Tuning an antibody against a DUF6908 protein from Halobacteria

The starting design is an antibody Fv modelled against strands and a neighbouring loop of a DUF6908 domain-containing protein from Halobacteria. Every structure and binding effect here comes from computation, not measurement.

Target: MKVVQEILAQFGIHSIEQMDVNESYTVEVPGYNDLTIEKVGQQQISVAHHYVQRCDLMCDPEIVFRVENGEWVPIEYTQHPRVYQRDEDGLQLNGFIERWDRNLRQQGFVEAAEK

Starting design: VH: QVQLQQSDAELVKPGASVKISCKASGYKIEHSLMHWVKQKPEQGLEWIGYINIYKGDTKYNEKFKGKATLTADKSSSTAYMQLNSLTSEDSAVYFCKMRNSGYWGQGTTLTVSS VL: DIVMTQSQKFMSTSLGNRVSVTCKASQNIDKSLAWFQQKPGQSPKTLIYSANKRNSGVPDRFTGSGSGTDFTLTINNVQSEDLAEYFCQQDYNGQYTFGGGTKLEIK

The two are predicted to dock like this:
């Protein structure tokens, strides 16, 4: 996720070790669901689009990455209400991640994070 | 595995204000709305509103607008509910609650006594 | 506002029996209903969400059923630890509203 790493860099975050667990950053672009980046474990970062449905915060999607030596390995995928996948050795999401990364850039999330 | 820890019981005088806290800890806590619920003795539950802890966005039950103010401290994953202009009708147990499948705080008893 | 009605305020039963707690919504709420258990002196505990989905750690003797306006929490093989008050809650319209509660007593 190159766009996510660029966004974190704008907040002064150049490695996962600079974040505390539960430390998060949200980027808002009008017309799109908010993007939230959260450290969810010692070597894990969650990247998610959120929206409110009824009384709940939903994700579409969320990917949890294990981050080691600058390598981001997708290990958990959630898309409410019905899709959940987890594989500690890595999910096969390369095409989706490349498309999502491109879409985030085209939608203006890097520029919105610069504020 | 989410835990919600609320602040201690409060005894206050009519007309005062009080601020009740709810600290969230656990896995992916920023991905939930924090709800607040009032329970009076021998009465049902009333929804006060919710807050998104990291965005600060709120939604209130119309009945509690002006009575309750929801805020959050993102850095500590703590939600706050301030209750203003207290009367004996505000004496209740107040709960924070997270997620559809339900994580509940232990409750904070507020007693408003003259 | 969506009004949730639990017509039985008190129910009494014996160990091992089956009981049904009912909840009626003032309008169609699809399956946007949860059931909570509250034991004396304790905080609520979610039993059922989305009308019929059992929460983690809840015994399978608790089941939820219904859709639309009429909902039921069924407790099979009632145990002594089931002494509690049971509430329904809707979340259909971006707000919570709660039923008035049903207190279950065990003889």
């Amino acid at each position: 996720m190159k766009v996510v790493q660029e966004i974190l860099a704008q907040f002064g975050i150049h490695s996962i070790e600079q974040m505390d667990v539960n430390e998060s950053y949200t980027v808002e672009v009008p017309g799109y669901n908010d993007l939230t980046i959260e450290k969810v474990g010692q070597q894990q970062i969650s990247v998610a689009h959120h929206y409110v449905q009824r009384c709940d915060l939903m994700c579409d999607p969320e990917i949890v990455f294990r981050v080691e030596n600058g390598e981001w390995v997708p290990i958990e995928y959630t898309q409410h209400p019905r899709v959940y996948q987890r594989d500690e050795d890595g999910l096969q999401l390369n095409g989706f991640i490349e498309r999502w990364d491109r879409n985030l850039r085209q939608q203006g999330f890097v520029e919105a994070a610069e504020k | 595995q989410v835990q919600l820890q609320q602040s201690d019981a409060e005894l206050v005088k009519p007309g005062a204000s009080v601020k009740i806290s709810c600290k969230a800890s656990g896995y992916k806590i920023e991905h939930s709305l924090m709800h607040w619920v009032k329970q009076k003795p021998e009465q049902g539950l009333e929804w006060i509103g919710y807050i998104n802890i990291y965005k600060g966005d709120t939604k209130y039950n119309e009945k509690f607008k002006g009575k309750a103010t929801l805020t959050a401290d993102k850095s500590s994953s703590t939600a706050y509910m301030q209750l203003n202009s207290l009367t004996s009708e505000d004496s209740a147990v107040y709960f924070c609650k997270m997620r559809n499948s339900g994580y509940w705080g232990q409750g904070t008893t507020l007693t408003v006594s003259s | 506002d969506i009004v949730m009605t639990q017509s039985q305020k008190f129910m009494s039963t014996s160990l091992g029996n089956r009981v049904s707690v009912t909840c009626k919504a003032s309008q169609n709420i699809d399956k946007s209903l949860a059931w909570f258990q509250q034991k004396p002196g304790q905080s609520p505990k979610t039993l059922i969400y989305s009308a019929n989905k059992r929460n983690s750690g809840v015994p399978d003797r608790f089941t939820g059923s219904g859709s639309g306006t009429d909902f039921t929490l069924t407790i099979n093989n009632v145990q002594s630890e089931d002494l509690a008050e049971y509430f329904c809650q809707q979340d259909y319209n971006g707000q919570y509203t709660f039923g008035g509660g049903t207190k279950l007593e065990i003889k």

Numbering runs sequentially along each chain, heavy (HC) and light (LC). HC Y27, K28, H31 and K55 reach acidic residues on the target's strands, while HC L33 and H35 and the third LC loop gather around target R54 to L57. Each trial is compared with the parent sequence, the best design so far.

HC R99 only grazes target D56. Does HC R99G improve binding? No, a large regression is predicted, and the variant cannot be placed with confidence. So light a contact hardly explains this; arginine may support its own loop, which glycine would loosen.

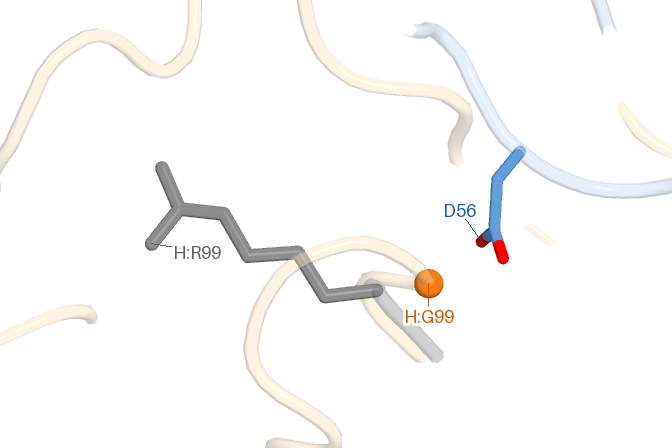
HC R99G overlaid on the earlier pose by target D56, with the old side chain gray, the new orange and the target blue. Dashes in these pictures mark polar contacts in a single prediction; the text counts only contacts that most of the models share.

LC D91 rests against target C55, near the like charge of D56. Should LC D91N count as a gain? No, it is predicted to lose binding, and its placement is uncertain. Removing an apparent repulsion is not enough, so the acid may have a structural role.

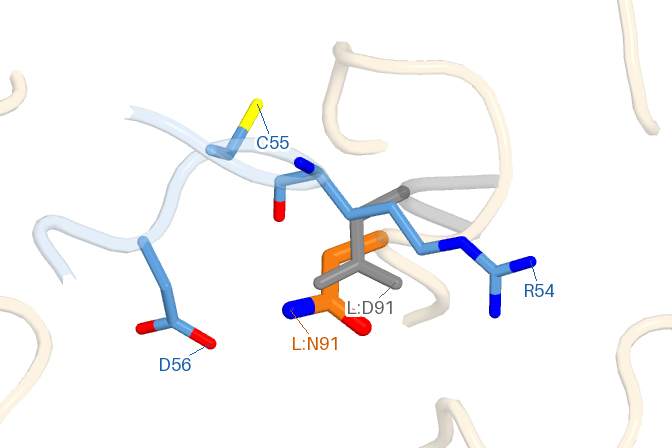
LC D91N with target R54, C55 and D56.

HC I29 lies against target N22. Does HC I29V outperform the parent sequence? No, predicted performance is on par. Valine just brushes target N22 and E38, suggesting that the missing methyl group matters little.

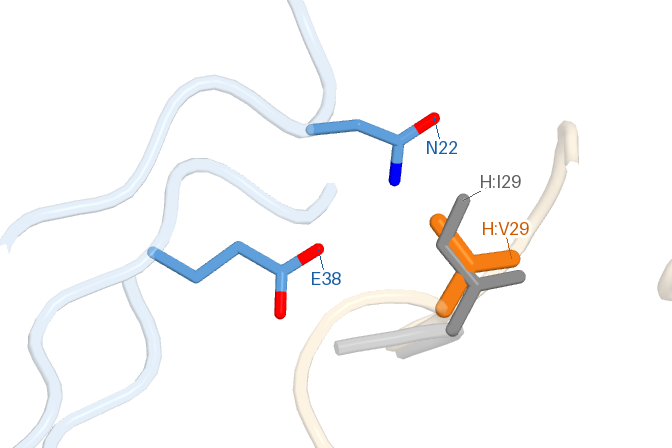
HC I29V with target N22 and E38.

HC E30 leans on target E38, while HC I53 has no lasting contact. Is HC E30D+I53P an improvement? Yes, binding is predicted to improve, and both edits carry forward. Neither new residue holds the target, but HC Y54 now meets target H50 and E38, hydrogen bonding to the latter, as HC Y27 and K28 give up some packing. The loops may have settled differently, though neither edit can be credited alone.

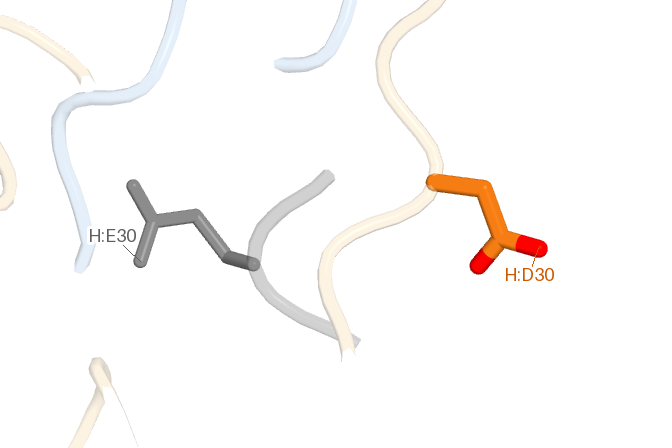
HC E30D, with the old binder overlaid on the new pose.

HC Y54 now spreads across target S24, T36, E38, H50 and L57. Does HC Y54P gain binding? No, the predicted loss is large. Proline only skims target T26 and T36, and salt bridges from HC K28 and K74 disappear. It probably cannot replace the broad ring or the hydroxyl that bonds to target E38.

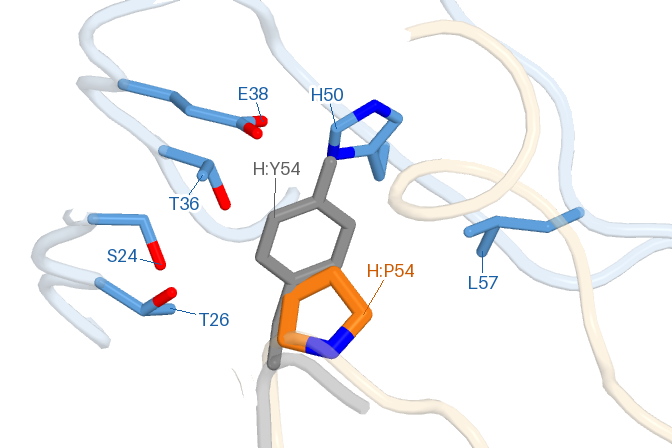
HC Y54P with target S24, T26, T36, E38, H50 and L57.

HC D30 makes no consistent contact. Can HC D30G beat the parent sequence? Yes, it is predicted to do better, and it is kept. Glycine lightly touches target L57, and HC K28 returns to target V40. Shedding an acid near this acidic surface may help, as may a more flexible backbone.

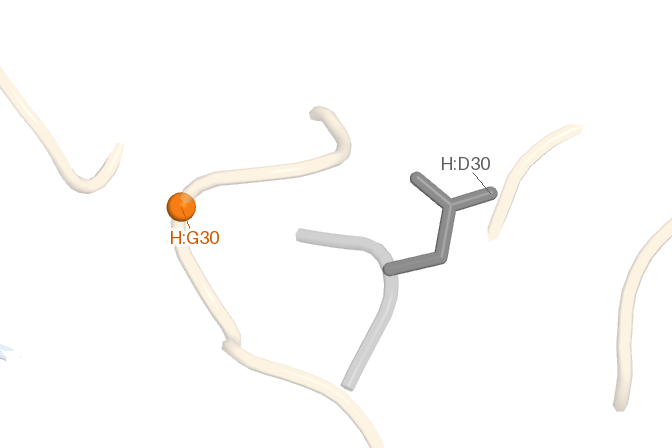
HC D30G, with the old binder overlaid on the new pose.

LC D30 paired with target R54 at the start but no longer does so reliably. Does LC D30E improve matters? No, predicted binding is neither better nor worse, so aspartate stays. The longer glutamate does form a salt bridge with target R54, but perhaps exposure to water makes it worth little.

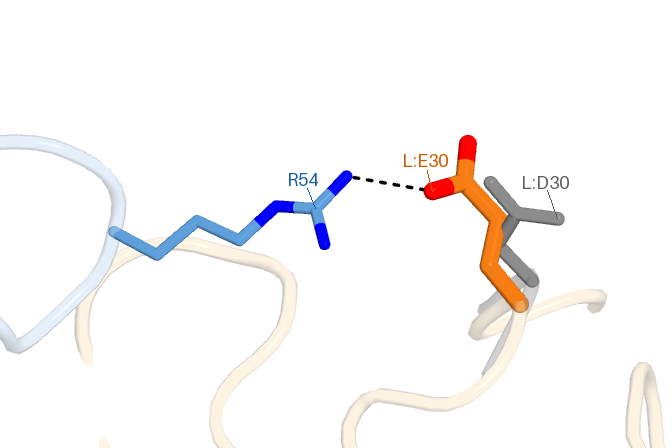
LC D30E with target R54.

HC Y50 sits at the fringe of target V52 and R54. Is HC Y50E a gain? No, binding is expected to fall. Glutamate finds no partner, and HC L33 slips off target C55, although HC K55 gains contacts. The ring may help shape the surface that receives the target loop.

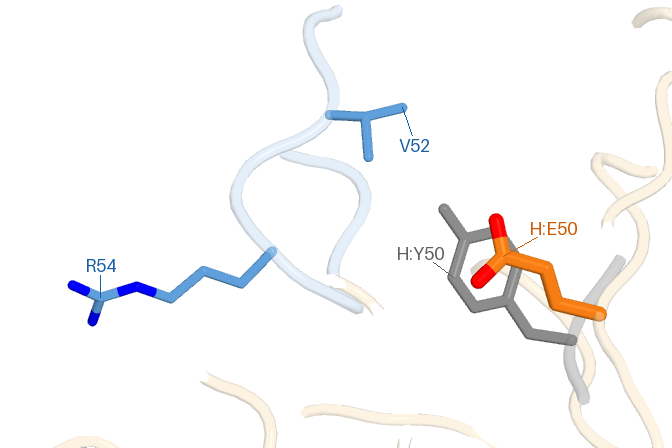
HC Y50E with target V52 and R54.

HC L33 nestles against target V52, C55, D56 and L57. Does HC L33I outperform it? No, it is predicted to underperform. Isoleucine touches the same residues, but contacts shift elsewhere, with LC D91 leaving target C55 and HC Y54 leaving S24. Branching nearer the backbone may disturb a close fit.

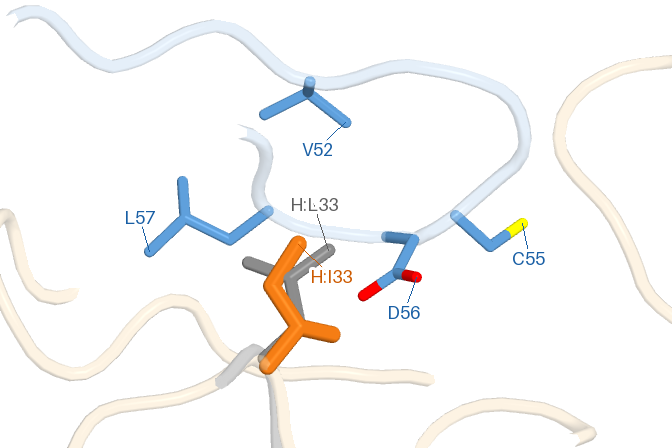
HC L33I with target V52, C55, D56 and L57.

HC H35 presses on target C55 and hydrogen bonds to its backbone. Does HC H35M represent an improvement? No, a regression is predicted. Methionine loses steady contact and the antibody sits differently, plausibly because the histidine's bond helps locate the target loop.

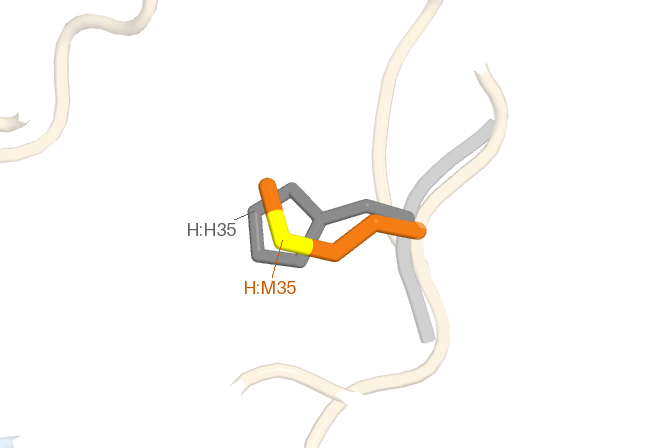
HC H35M, with the old binder overlaid on the new pose.

HC H31 by now only brushes target V40, L57 and E62. Should HC H31D be considered a gain? Yes, it is predicted to gain binding and joins the parent sequence. Aspartate hydrogen bonds to target H50, and HC Y27 regains target V40. These gains seem to outweigh the nearby negative charges of target E38 and E62.

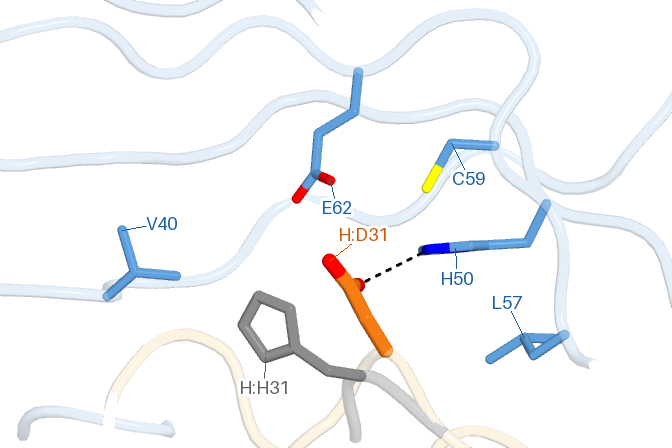
HC H31D with target V40, H50, L57, C59 and E62.

HC L33 still covers target V52, D56 and L57. Does HC L33G do better than the parent sequence? No, it is predicted to do far worse. The contacts vanish and the pose changes. Together with the isoleucine result, this suggests the site needs both leucine's bulk and its shape.

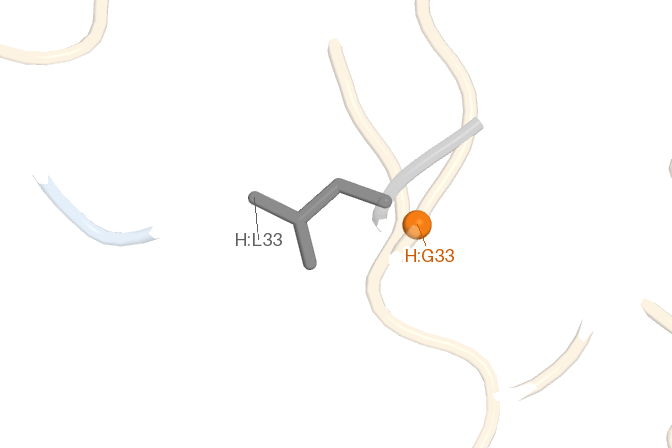
HC L33G, with the old binder overlaid on the new pose.

LC D91 remains against target C55 and close to D56. Does reversing its charge with LC D91K improve binding? No, the predicted regression is large. The antibody adopts another pose, where lysine pairs with target D20 instead. As with asparagine, losing the short acid may undermine the original arrangement.

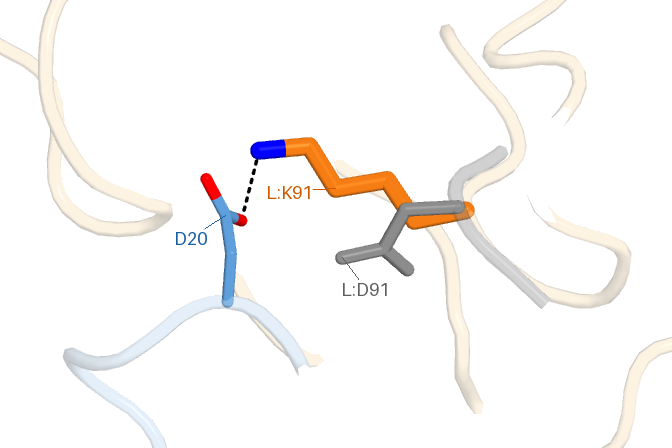
LC D91K with target D20, the old binder overlaid on the new pose.

HC I29 grazes target N22, and HC D31 bonds to target H50. Is HC I29V+D31H a gain? No, a loss is predicted. Valine has no steady partner, and histidine bonds to target E38 and E62 instead of H50. Since I29V was neutral earlier, undoing the aspartate is the likelier cause.

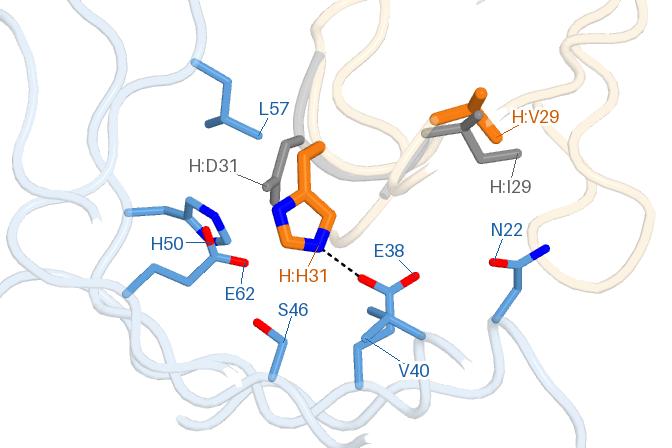
HC I29V+D31H with target N22, E38, V40, S46, H50, L57 and E62.

HC D31 keeps its bond to target H50, while LC N93 has no regular contact. Does HC D31H+LC N93D outperform the parent sequence? No, it is expected to fall short. Histidine bonds to target E62, LC D93 finds no partner, and HC Y27 loses target V40 and E76. This again fits a preference for HC D31, though the LC edit may contribute.

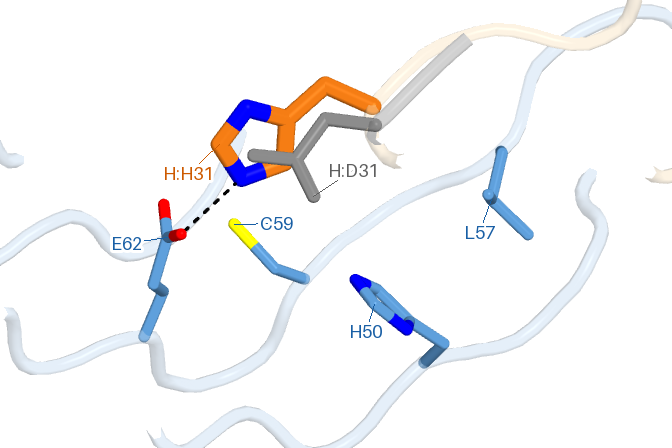
HC D31H with target H50, L57, C59 and E62.

HC D57 has no stable contact with the target. Is HC D57E an improvement? No, predicted binding is about unchanged, and aspartate stays. Glutamate makes no contact either, so the extra length probably goes unused.

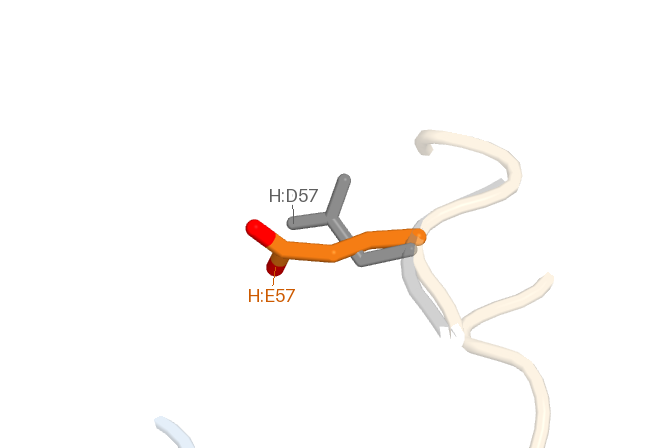
Close-up of HC D57E.

HC R99 still only skims target D56. Does HC R99S gain binding? No, it is predicted to lose some. Serine brushes the same residue, while HC Y27 leaves target V40. With glycine also unfavorable, arginine's length or charge likely matters in ways its direct contact does not show.

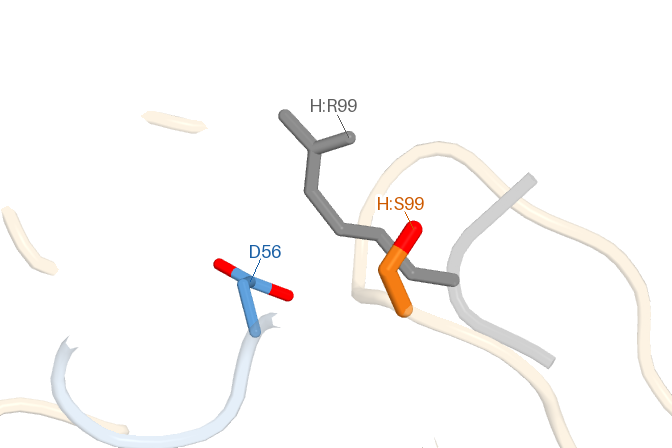
HC R99S with target D56.

The best design overall carries HC E30G+H31D+I53P. It is predicted to bind far better than the start, with a confidently modelled interface.

Final design: VH: QVQLQQSDAELVKPGASVKISCKASGYKIGDSLMHWVKQKPEQGLEWIGYINPYKGDTKYNEKFKGKATLTADKSSSTAYMQLNSLTSEDSAVYFCKMRNSGYWGQGTTLTVSS VL: DIVMTQSQKFMSTSLGNRVSVTCKASQNIDKSLAWFQQKPGQSPKTLIYSANKRNSGVPDRFTGSGSGTDFTLTINNVQSEDLAEYFCQQDYNGQYTFGGGTKLEIK

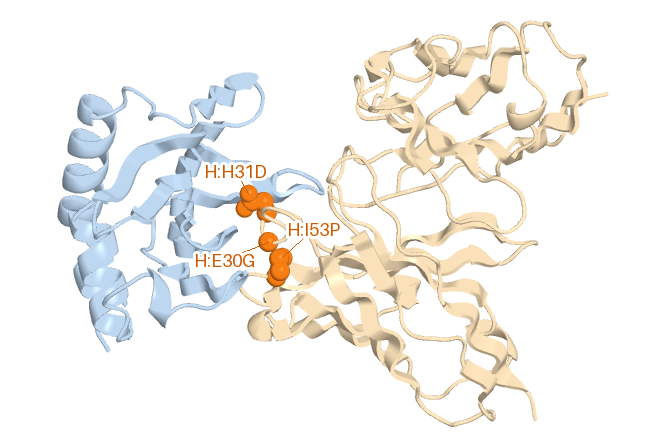
The final complex, with the target pale blue, the binder pale orange and side chains changed from the start as orange spheres.

Around target V52 to L57, the predictions favor a close fit: leucine at HC 33, a hydrogen-bonding histidine at HC 35 and a short acid at LC 91. LC S32, Y92 and Y96 complete the hold on target R54 and C55, though they were not varied. HC Y50 and R99 are worth keeping despite their light contacts.

Across the strands, the predictions favor a broad tyrosine at HC 54, an aspartate at HC 31 to meet target H50, and glycine at HC 30, alongside a proline at HC 53 that was never tested alone. Also unvaried, HC Y27 and K28 cover target V40 and engage E76, while lysines HC K28 and K55 pair with target E62 and with E28 and D34, respectively.

The predictions argue against shrinking or reshaping the residues around the target loop, and against choosing edits by charge alone. Both aspartates, HC D31 and LC D91, are preferred despite acidic neighbours, while an added salt bridge at LC 30 brings no predicted benefit.